# Recognizing a ParM domain protein with a minibinder

An oily protein surface interspersed with charges poses a double problem: a partner must displace water from the hydrocarbon while accommodating groups that prefer to stay wet. Here the target is a plasmid segregation protein ParM domain-containing protein from Methylobacter, possibly a single domain of it, and the binder has 84 residues.

Target sequence: MDELELLFSQDHAIDIGGETVDVSPVRLGELARLAKLFKGAVIEVKGTPTEIATKLLTSGEADRIIAALSVAARQDQAFIEALELDDAVRLLAAVIESNADMIKKKLMPAISQITAALSAGASASPD

Starting binder: SDDEDLAFFLLQLFALVLSKYNPDIEDIEVREVRDEDGEETIFELSFSYKGNEYSVRFDAEELAELDFGAFFDRVKEKILEALQ

Predicted complex (target, then binder):
Amino acid sequence: MDELELLFSQDHAIDIGGETVDVSPVRLGELARLAKLFKGAVIEVKGTPTEIATKLLTSGEADRIIAALSVAARQDQAFIEALELDDAVRLLAAVIESNADMIKKKLMPAISQITAALSAGASASPD
Amino acid sequence: SDDEDLAFFLLQLFALVLSKYNPDIEDIEVREVRDEDGEETIFELSFSYKGNEYSVRFDAEELAELDFGAFFDRVKEKILEALQ
Repeated sequence: MDELELLFSQDHAIDIGGETVDVSPVRLGELARLAKLFKGAVIEVKGTPTEIATKLLTSGEADRIIAALSVAARQDQAFIEALELDDAVRLLAAVIESNADMIKKKLMPAISQITAALSAGASASPD
Repeated sequence: SDDEDLAFFLLQLFALVLSKYNPDIEDIEVREVRDEDGEETIFELSFSYKGNEYSVRFDAEELAELDFGAFFDRVKEKILEALQ
């Protein structure tokens, strides 16, 4: 409870624009809303969270990213739109980092098994 | 459908993470293979690894019915099967 929150406290809240914003990993309903927002979109996700956030917010997809940020940071879209660019980048980077950590935890058992299988196949080749 | 859109999104995320942790994977891509009606949807995950090409197909409706744990386990199982 509190001990678990302490382990992840830096990933759950951030002070932006005079508000304490909840950046906890998305819930199932929020994920469904995000999937709908990104239907048909191609998003490149290379780089640090700050680099990715900067690219997304300065891209031709900024309106989509503002809507996604409203969902993932649990804030009215007007609040997101009023942020200075630096603050919007900080917020989006925090959202990316928090959700990437959660996704990593859910995916790592599966990814590790695939990684091991890929390595075993390569090792089995004669040389 | 909304559930299939979520499944596609999750499969894209899986592909991105898989590629991140396996740098020798090249050309990883998730595609929707649809008929003209758009009523039967197949998701295809493809990639190259050290000169070998792999392609894995998923029934979009089947994936859309799984919860998160079962979803990622099913994706893993299909990929492991293709690697045999």

Every structure and outcome below is a computed prediction, not a laboratory measurement.

The starting binder lays its first and third helices against the target's helices. Each variant carries replacements in the binder and is compared with the parent sequence, the best design up to that point.

## Glu40 to Val

Replacing Glu40 with Val seems not to matter for predicted binding. Neither side chain makes steady contact with the target from this loop, and the parent sequence is kept.

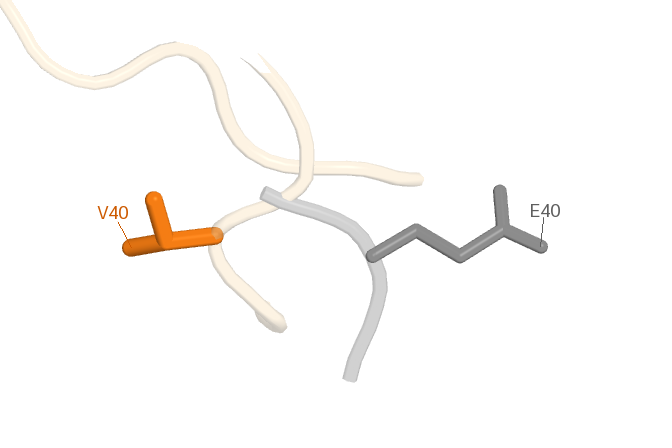
Glu40 to Val, with the old side chain gray and the new one orange; target residues, blue in other close-ups, are too distant to appear. Each close-up shows one of several predicted models, with close polar atoms joined by dashes; the text goes by what most predictions agree on, which may be fewer bonds.

## Ile28 to Leu and Gly69 to Glu

Taken as a pair, these replacements appear to favor binding in the prediction. Glu69 supplies a carboxylate where glycine has no side chain, forming a salt bridge with target Lys106. Position 28 makes no steady contact before or after, so the bridge is the likelier cause, though it is not tested separately. This variant becomes the parent sequence.

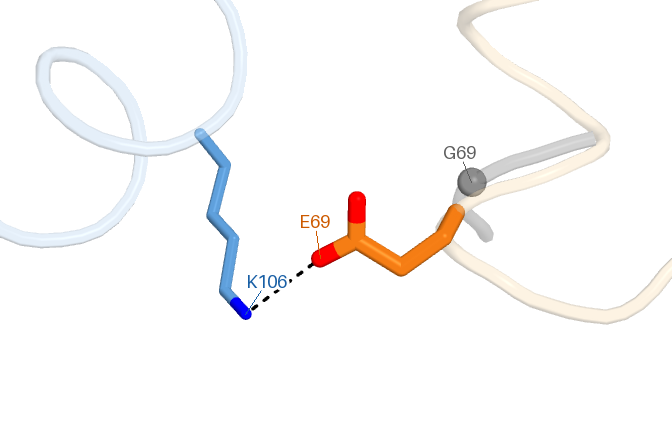
Gly69 to Glu beside target Lys106.

## Phe9 to Trp, Phe14 to Ser and Leu16 to Met

The computed effect on binding is strongly negative, and no reliable bound arrangement emerges. In the parent's first helix, Phe9 rests against target Leu31, Leu34, Ala35 and Phe38, and Phe14 against target Leu107, Ala110, Ile111 and Ile114, while Leu16 only grazes target Val45. Tryptophan may crowd the first patch and serine leave the second uncovered. The variant is discarded.

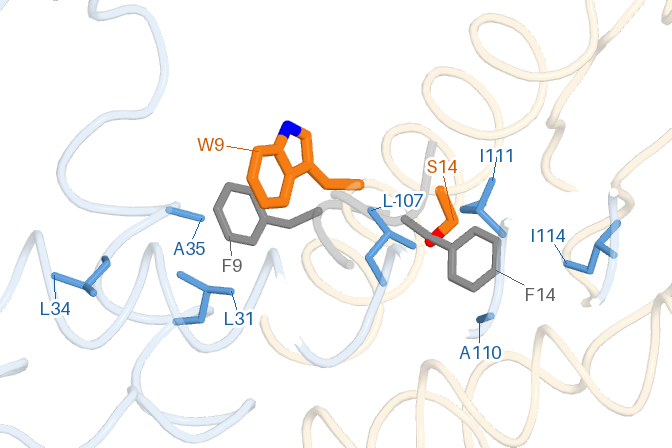
Phe9 to Trp and Phe14 to Ser, with target Leu31, Leu34, Ala35, Leu107, Ile111 and Ile114.

## Gln12 to Ile, Lys20 to Met and Asn22 to Phe

Under these replacements, predicted binding is better. In the first helix, Gln12 only brushes target Ala41, whereas Ile12 packs against target Phe38 and Ile43. Met20 reaches target Pro49 and Ala100, where lysine has no steady partner. In the following loop, Phe22 gives up asparagine's hydrogen bond to target Thr115 but still covers that residue and target Leu118.

Each replacement turns a polar side chain into a nonpolar one, so greater burial of oily surface plausibly explains the joint gain. All three are carried forward.

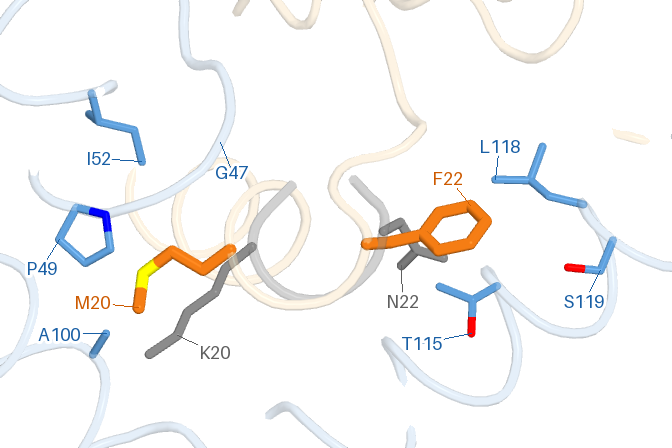
Asn22 to Phe and Lys20 to Met, with target Pro49, Ala100, Thr115 and Leu118.

## Phe14 to Leu, Leu28 to Ile and Glu29 to Asp

For this variant, the expected strength of binding shrinks sharply. Leu14 loses the phenyl ring's contacts with target Leu107, Ile111 and Ile114, and neighboring helix residues lose packing too. Position 28, which in the current parent forms a backbone hydrogen bond with target Val45, keeps that bond. Asp29 shifts from target Val42 toward target Glu44, retaining a negative charge. The smaller side chain at 14 is the leading suspect, and the parent sequence stands.

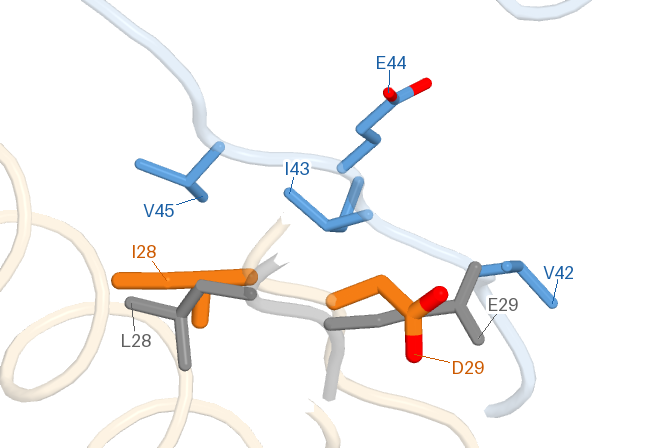
Leu28 to Ile and Glu29 to Asp along target Val42 to Val45.

## Val17 to Asn, Leu28 to Ile and Glu29 to Val

These replacements seem to make little difference to modelled binding. Asn17, in the first helix, loses valine's contact with target Ile103 but hydrogen-bonds to the backbone of target Ala100. Ile28 again preserves the bond to target Val45, and Val29 sheds a charge while only skimming target residues 42 to 44. Gains and losses may cancel, and none of the three is retained.

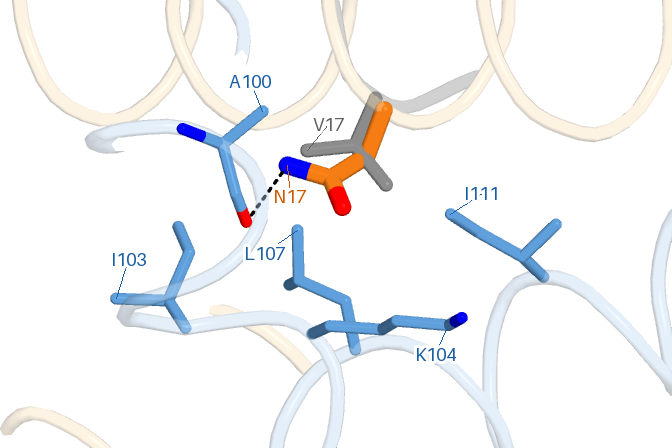
Val17 to Asn among target Ala100, Ile103 and Leu107.

## Ser19 to Asp, Arg31 to Phe and Leu80 to Val

Taken together, these appear to disfavor binding strongly in the prediction. Asp19 keeps serine's hydrogen bond to the backbone of target Gly47, Phe31 lies on target Val42 as arginine does, and Val80 exchanges target Gln113 for Ala117. Binder Phe14 and Leu18 both lose target Ile111. A charge pressed against the target's loop might displace the first helix, but the contacts do not settle the cause. The variant is dropped.

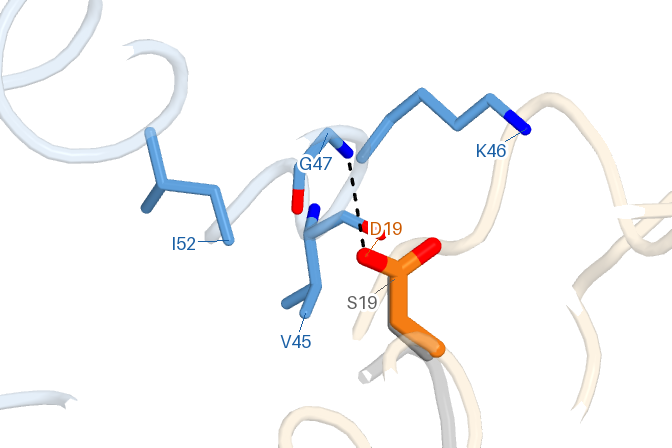
Ser19 to Asp beside target Val45, Lys46 and Gly47.

## Glu29 to Ile

The predicted effect of this single replacement is positive. Glu29, on the first strand, touches target Val42 but puts its negative charge near target Glu44. Ile29 instead packs against Glu44, probably relieving repulsion with a branched side chain well suited to a strand. The earlier Val29 also removes the charge, but its slighter contact or its companion replacements may mask any benefit. Ile29 enters the parent sequence.

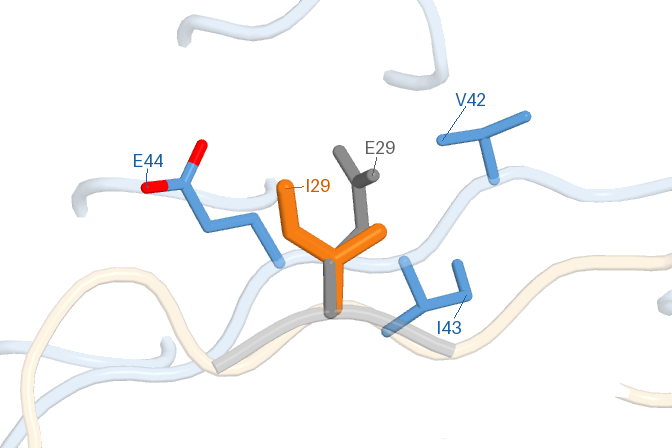
Glu29 to Ile facing target Val42, Ile43 and Glu44.

## Tyr49 to His and Gln84 to Asn

Under this pair, computed binding is essentially unaffected. The smaller ring of His49, on the second strand, still meets target Leu118, although binder Tyr54 loses its contact there. Position 84 has no steady partner in either form. The parent sequence is unchanged.

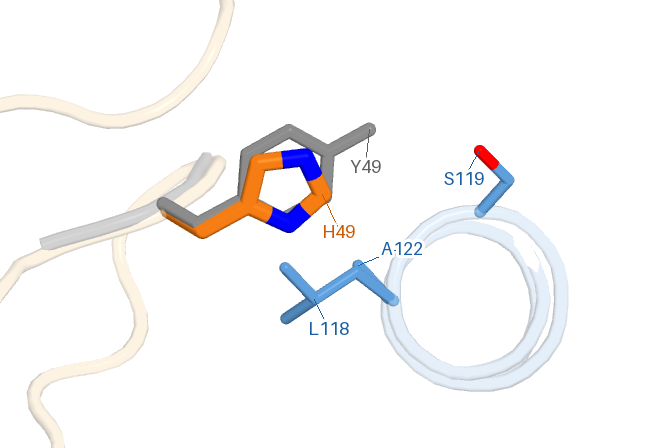
Tyr49 to His near target Leu118, Ser119 and Ala122.

## Gln84 to Asn

For the Asn84 variant, the predicted strength of binding persists. Shortening this terminal amide side chain neither makes nor breaks a steady contact, and the variant is set aside.

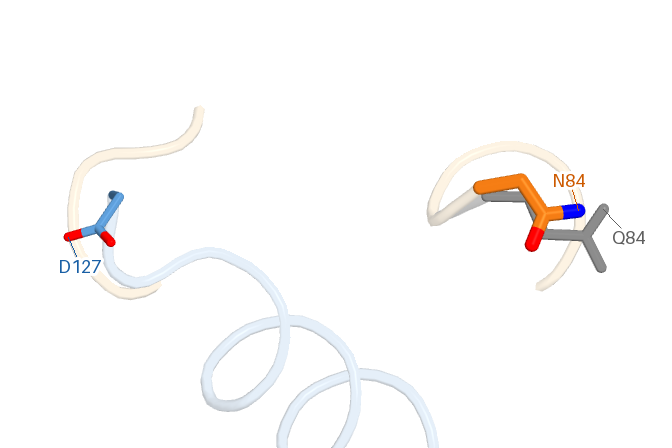
Gln84 to Asn, with target Asp127.

## Leu16 to Ile, Ser19 to Ala and Gln84 to Asn

This combination seems to help binding in the model. Ile16 touches target Val45 and Ile52 more lightly than leucine does, and also grazes target Ile96. Ala19 surrenders the hydrogen bond to target Gly47 and packs against target Val45 and Lys46.

Since Asn84 alone is neutral, the gain probably comes from the first helix. Alanine favors helices and has no polar group to strip of water, but its share cannot be separated from that of Ile16. All three join the parent sequence.

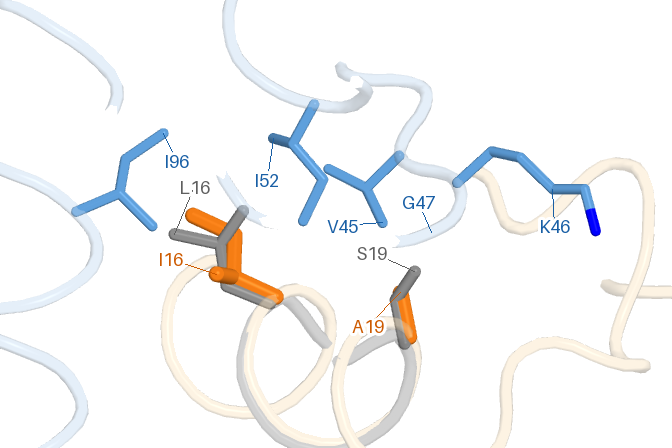
Ser19 to Ala and Leu16 to Ile, with target Val45, Lys46, Gly47, Ile52 and Ile96.

## Tyr21 to Glu, Tyr49 to His and Lys76 to Gly

Taken as a set, these appear neutral for predicted binding. Tyr21 lies on target Lys104 and Met108, whereas Glu21 forms a salt bridge with that lysine and touches target Ile111. His49 keeps target Leu118. In the third helix, Gly76 abandons lysine's packing on target Gln113 and Ile114 and only brushes target Ala110. The bridge may offset the lost packing, and the parent sequence remains.

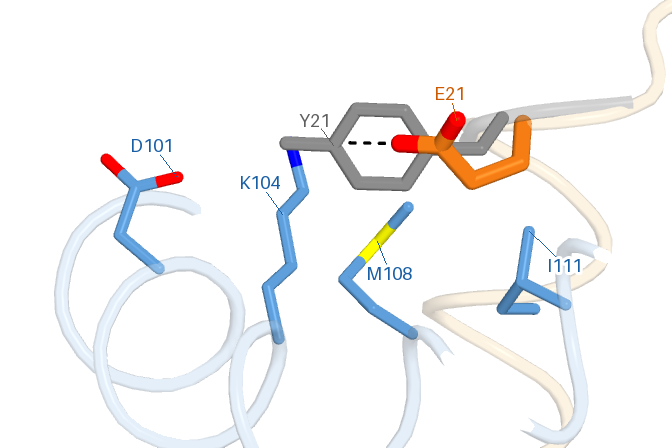
Tyr21 to Glu among target Asp101, Lys104, Met108 and Ile111.

## Val33 to Ile and Phe71 to Leu

The modelled effect on binding is neutral. These conservative replacements, in the first strand and third helix, make no steady target contact before or after. Binder Phe68 gains target Leu31 to no evident advantage, and neither replacement is kept.

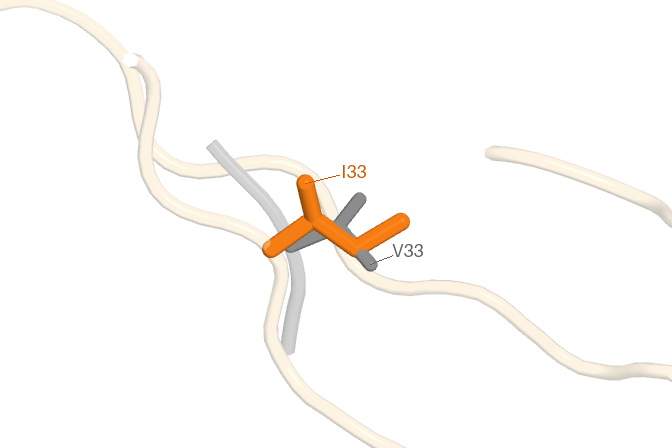
Val33 to Ile, with no target residue near enough to draw.

## Leu11 to Phe, Tyr21 to Glu and Lys76 to Gly

Under these replacements, expected binding is worse. Glu21 again pairs with target Lys104, and Gly76 again gives up most of lysine's packing. Position 11 has no steady target contact either way, yet binder Phe14 now loses target Ile114 as well as Ile111. The bulkier Phe11 may disturb the first helix indirectly. The variant is not adopted.

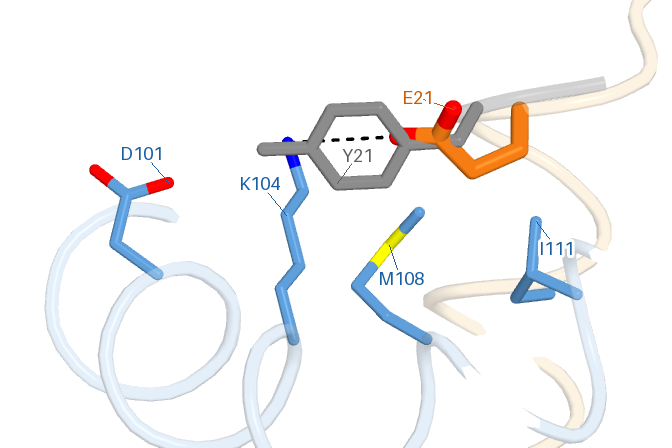
Tyr21 to Glu, with target Lys104, Met108 and Ile111.

## Tyr21 to Glu, Phe68 to Thr and Glu77 to Asp

For this variant, computed binding strength holds roughly steady. Glu21 bridges to target Lys104 while keeping target Met108. In the third helix, Thr68 loses the ring's contact with target Lys106, which suggests that contact is dispensable, and position 77 stays clear of the target. The parent sequence is retained.

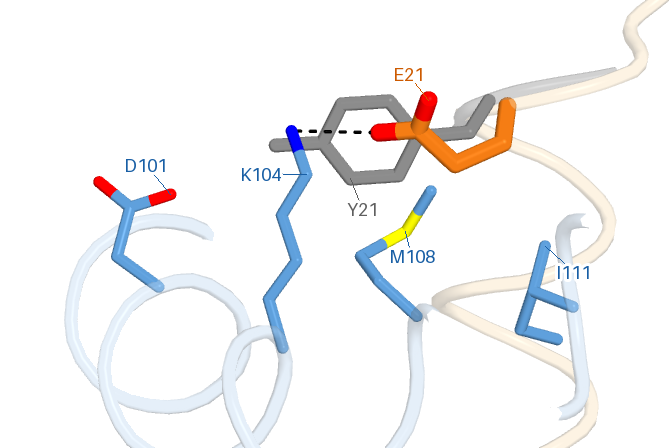
Tyr21 to Glu near target Asp101, Lys104 and Met108.

## Leu6 to Lys, Ala19 to His and Tyr21 to Ala

These first-helix replacements seem to hurt predicted binding. Lys6 exchanges leucine's contact with target Leu31 for target Ala32, and Ala21 keeps target Met108 but no longer reaches target Lys104. His19 restores a hydrogen bond to target Gly47, yet binder Pro23 and Glu26 lose their hydrogen bond and salt bridge to target Lys46, perhaps through crowding. Any of the three could contribute, and none is kept.

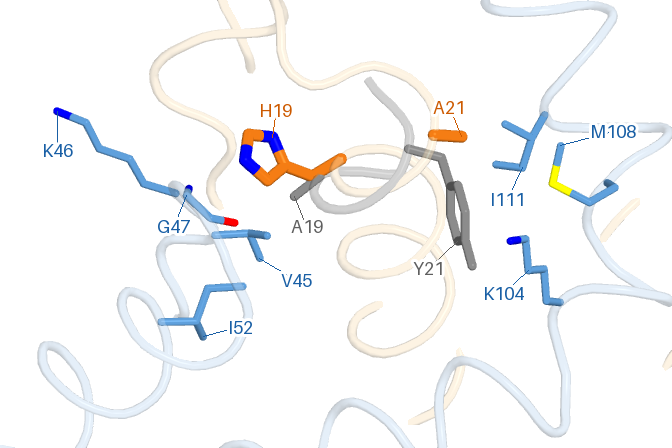
Ala19 to His and Tyr21 to Ala, with target Val45, Lys46, Gly47, Lys104 and Met108.

## Ile12 to Lys, Tyr21 to Glu and Lys76 to Gly

Taken together, these appear to disfavor modelled binding heavily. Lys12 hydrogen-bonds to the backbone of target Phe38 and Ala41 and still touches target Ile43, but both it and binder Phe8 cease to pack on Phe38. Glu21 and Gly76 behave much as before. Because that pair occurs in an earlier neutral variant, the likeliest cause is the charge introduced at a nonpolar site. The parent sequence stays.

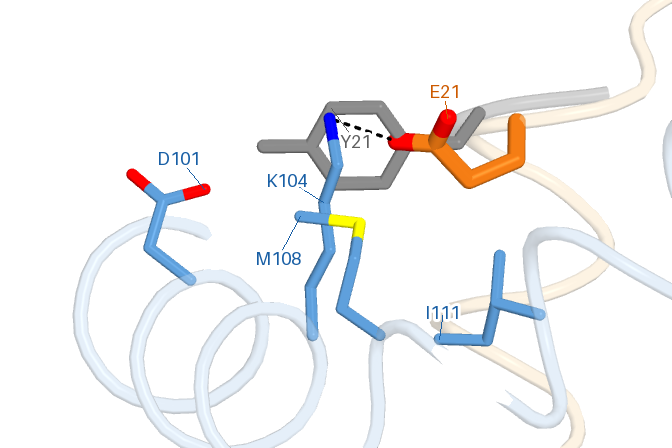
Tyr21 to Glu, with target Asp101, Lys104, Met108 and Ile111.

## The resulting binder

The best design is the variant that introduces Ile16, Ala19 and Asn84, inheriting Ile12, Met20, Phe22, Leu28, Ile29 and Glu69. Its predicted binding is far better than that of the starting binder, and its interface is modelled with confidence, although the Glu69 salt bridge no longer appears.

Final binder: SDDEDLAFFLLILFAIVLAMYFPDIEDLIVREVRDEDGEETIFELSFSYKGNEYSVRFDAEELAELDFEAFFDRVKEKILEALN

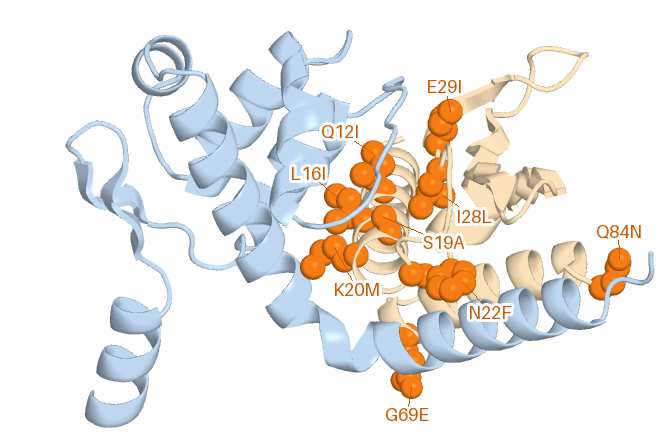
The final complex, with the target pale blue, the binder pale orange and side chains that differ from the start as orange spheres.

## What this target asks of a binder

The predictions favor a first helix with a broad nonpolar face. Binder Phe9 and Ile12 cover the patch around target Phe38, Phe14 covers target Leu107, Ile111 and Ile114, and Met20 meets target Pro49. Phe22 and neighboring nonpolar side chains gather around target Leu118.

Along the target's loop, the predictions favor backbone hydrogen bonds from binder positions 28 and 30, a small Ala at 19, and an uncharged Ile at 29 opposite target Glu44. Binder positions 40, 49, 68 and 84 appear tolerant of the replacements tried.

Predicted binding suffers in variants that shrink binder Phe14, put a charge at 12, or place Asp or His at 19, though each of these comes with other replacements. On this surface, a new hydrogen bond or salt bridge seems an unreliable substitute for well-fitted nonpolar packing.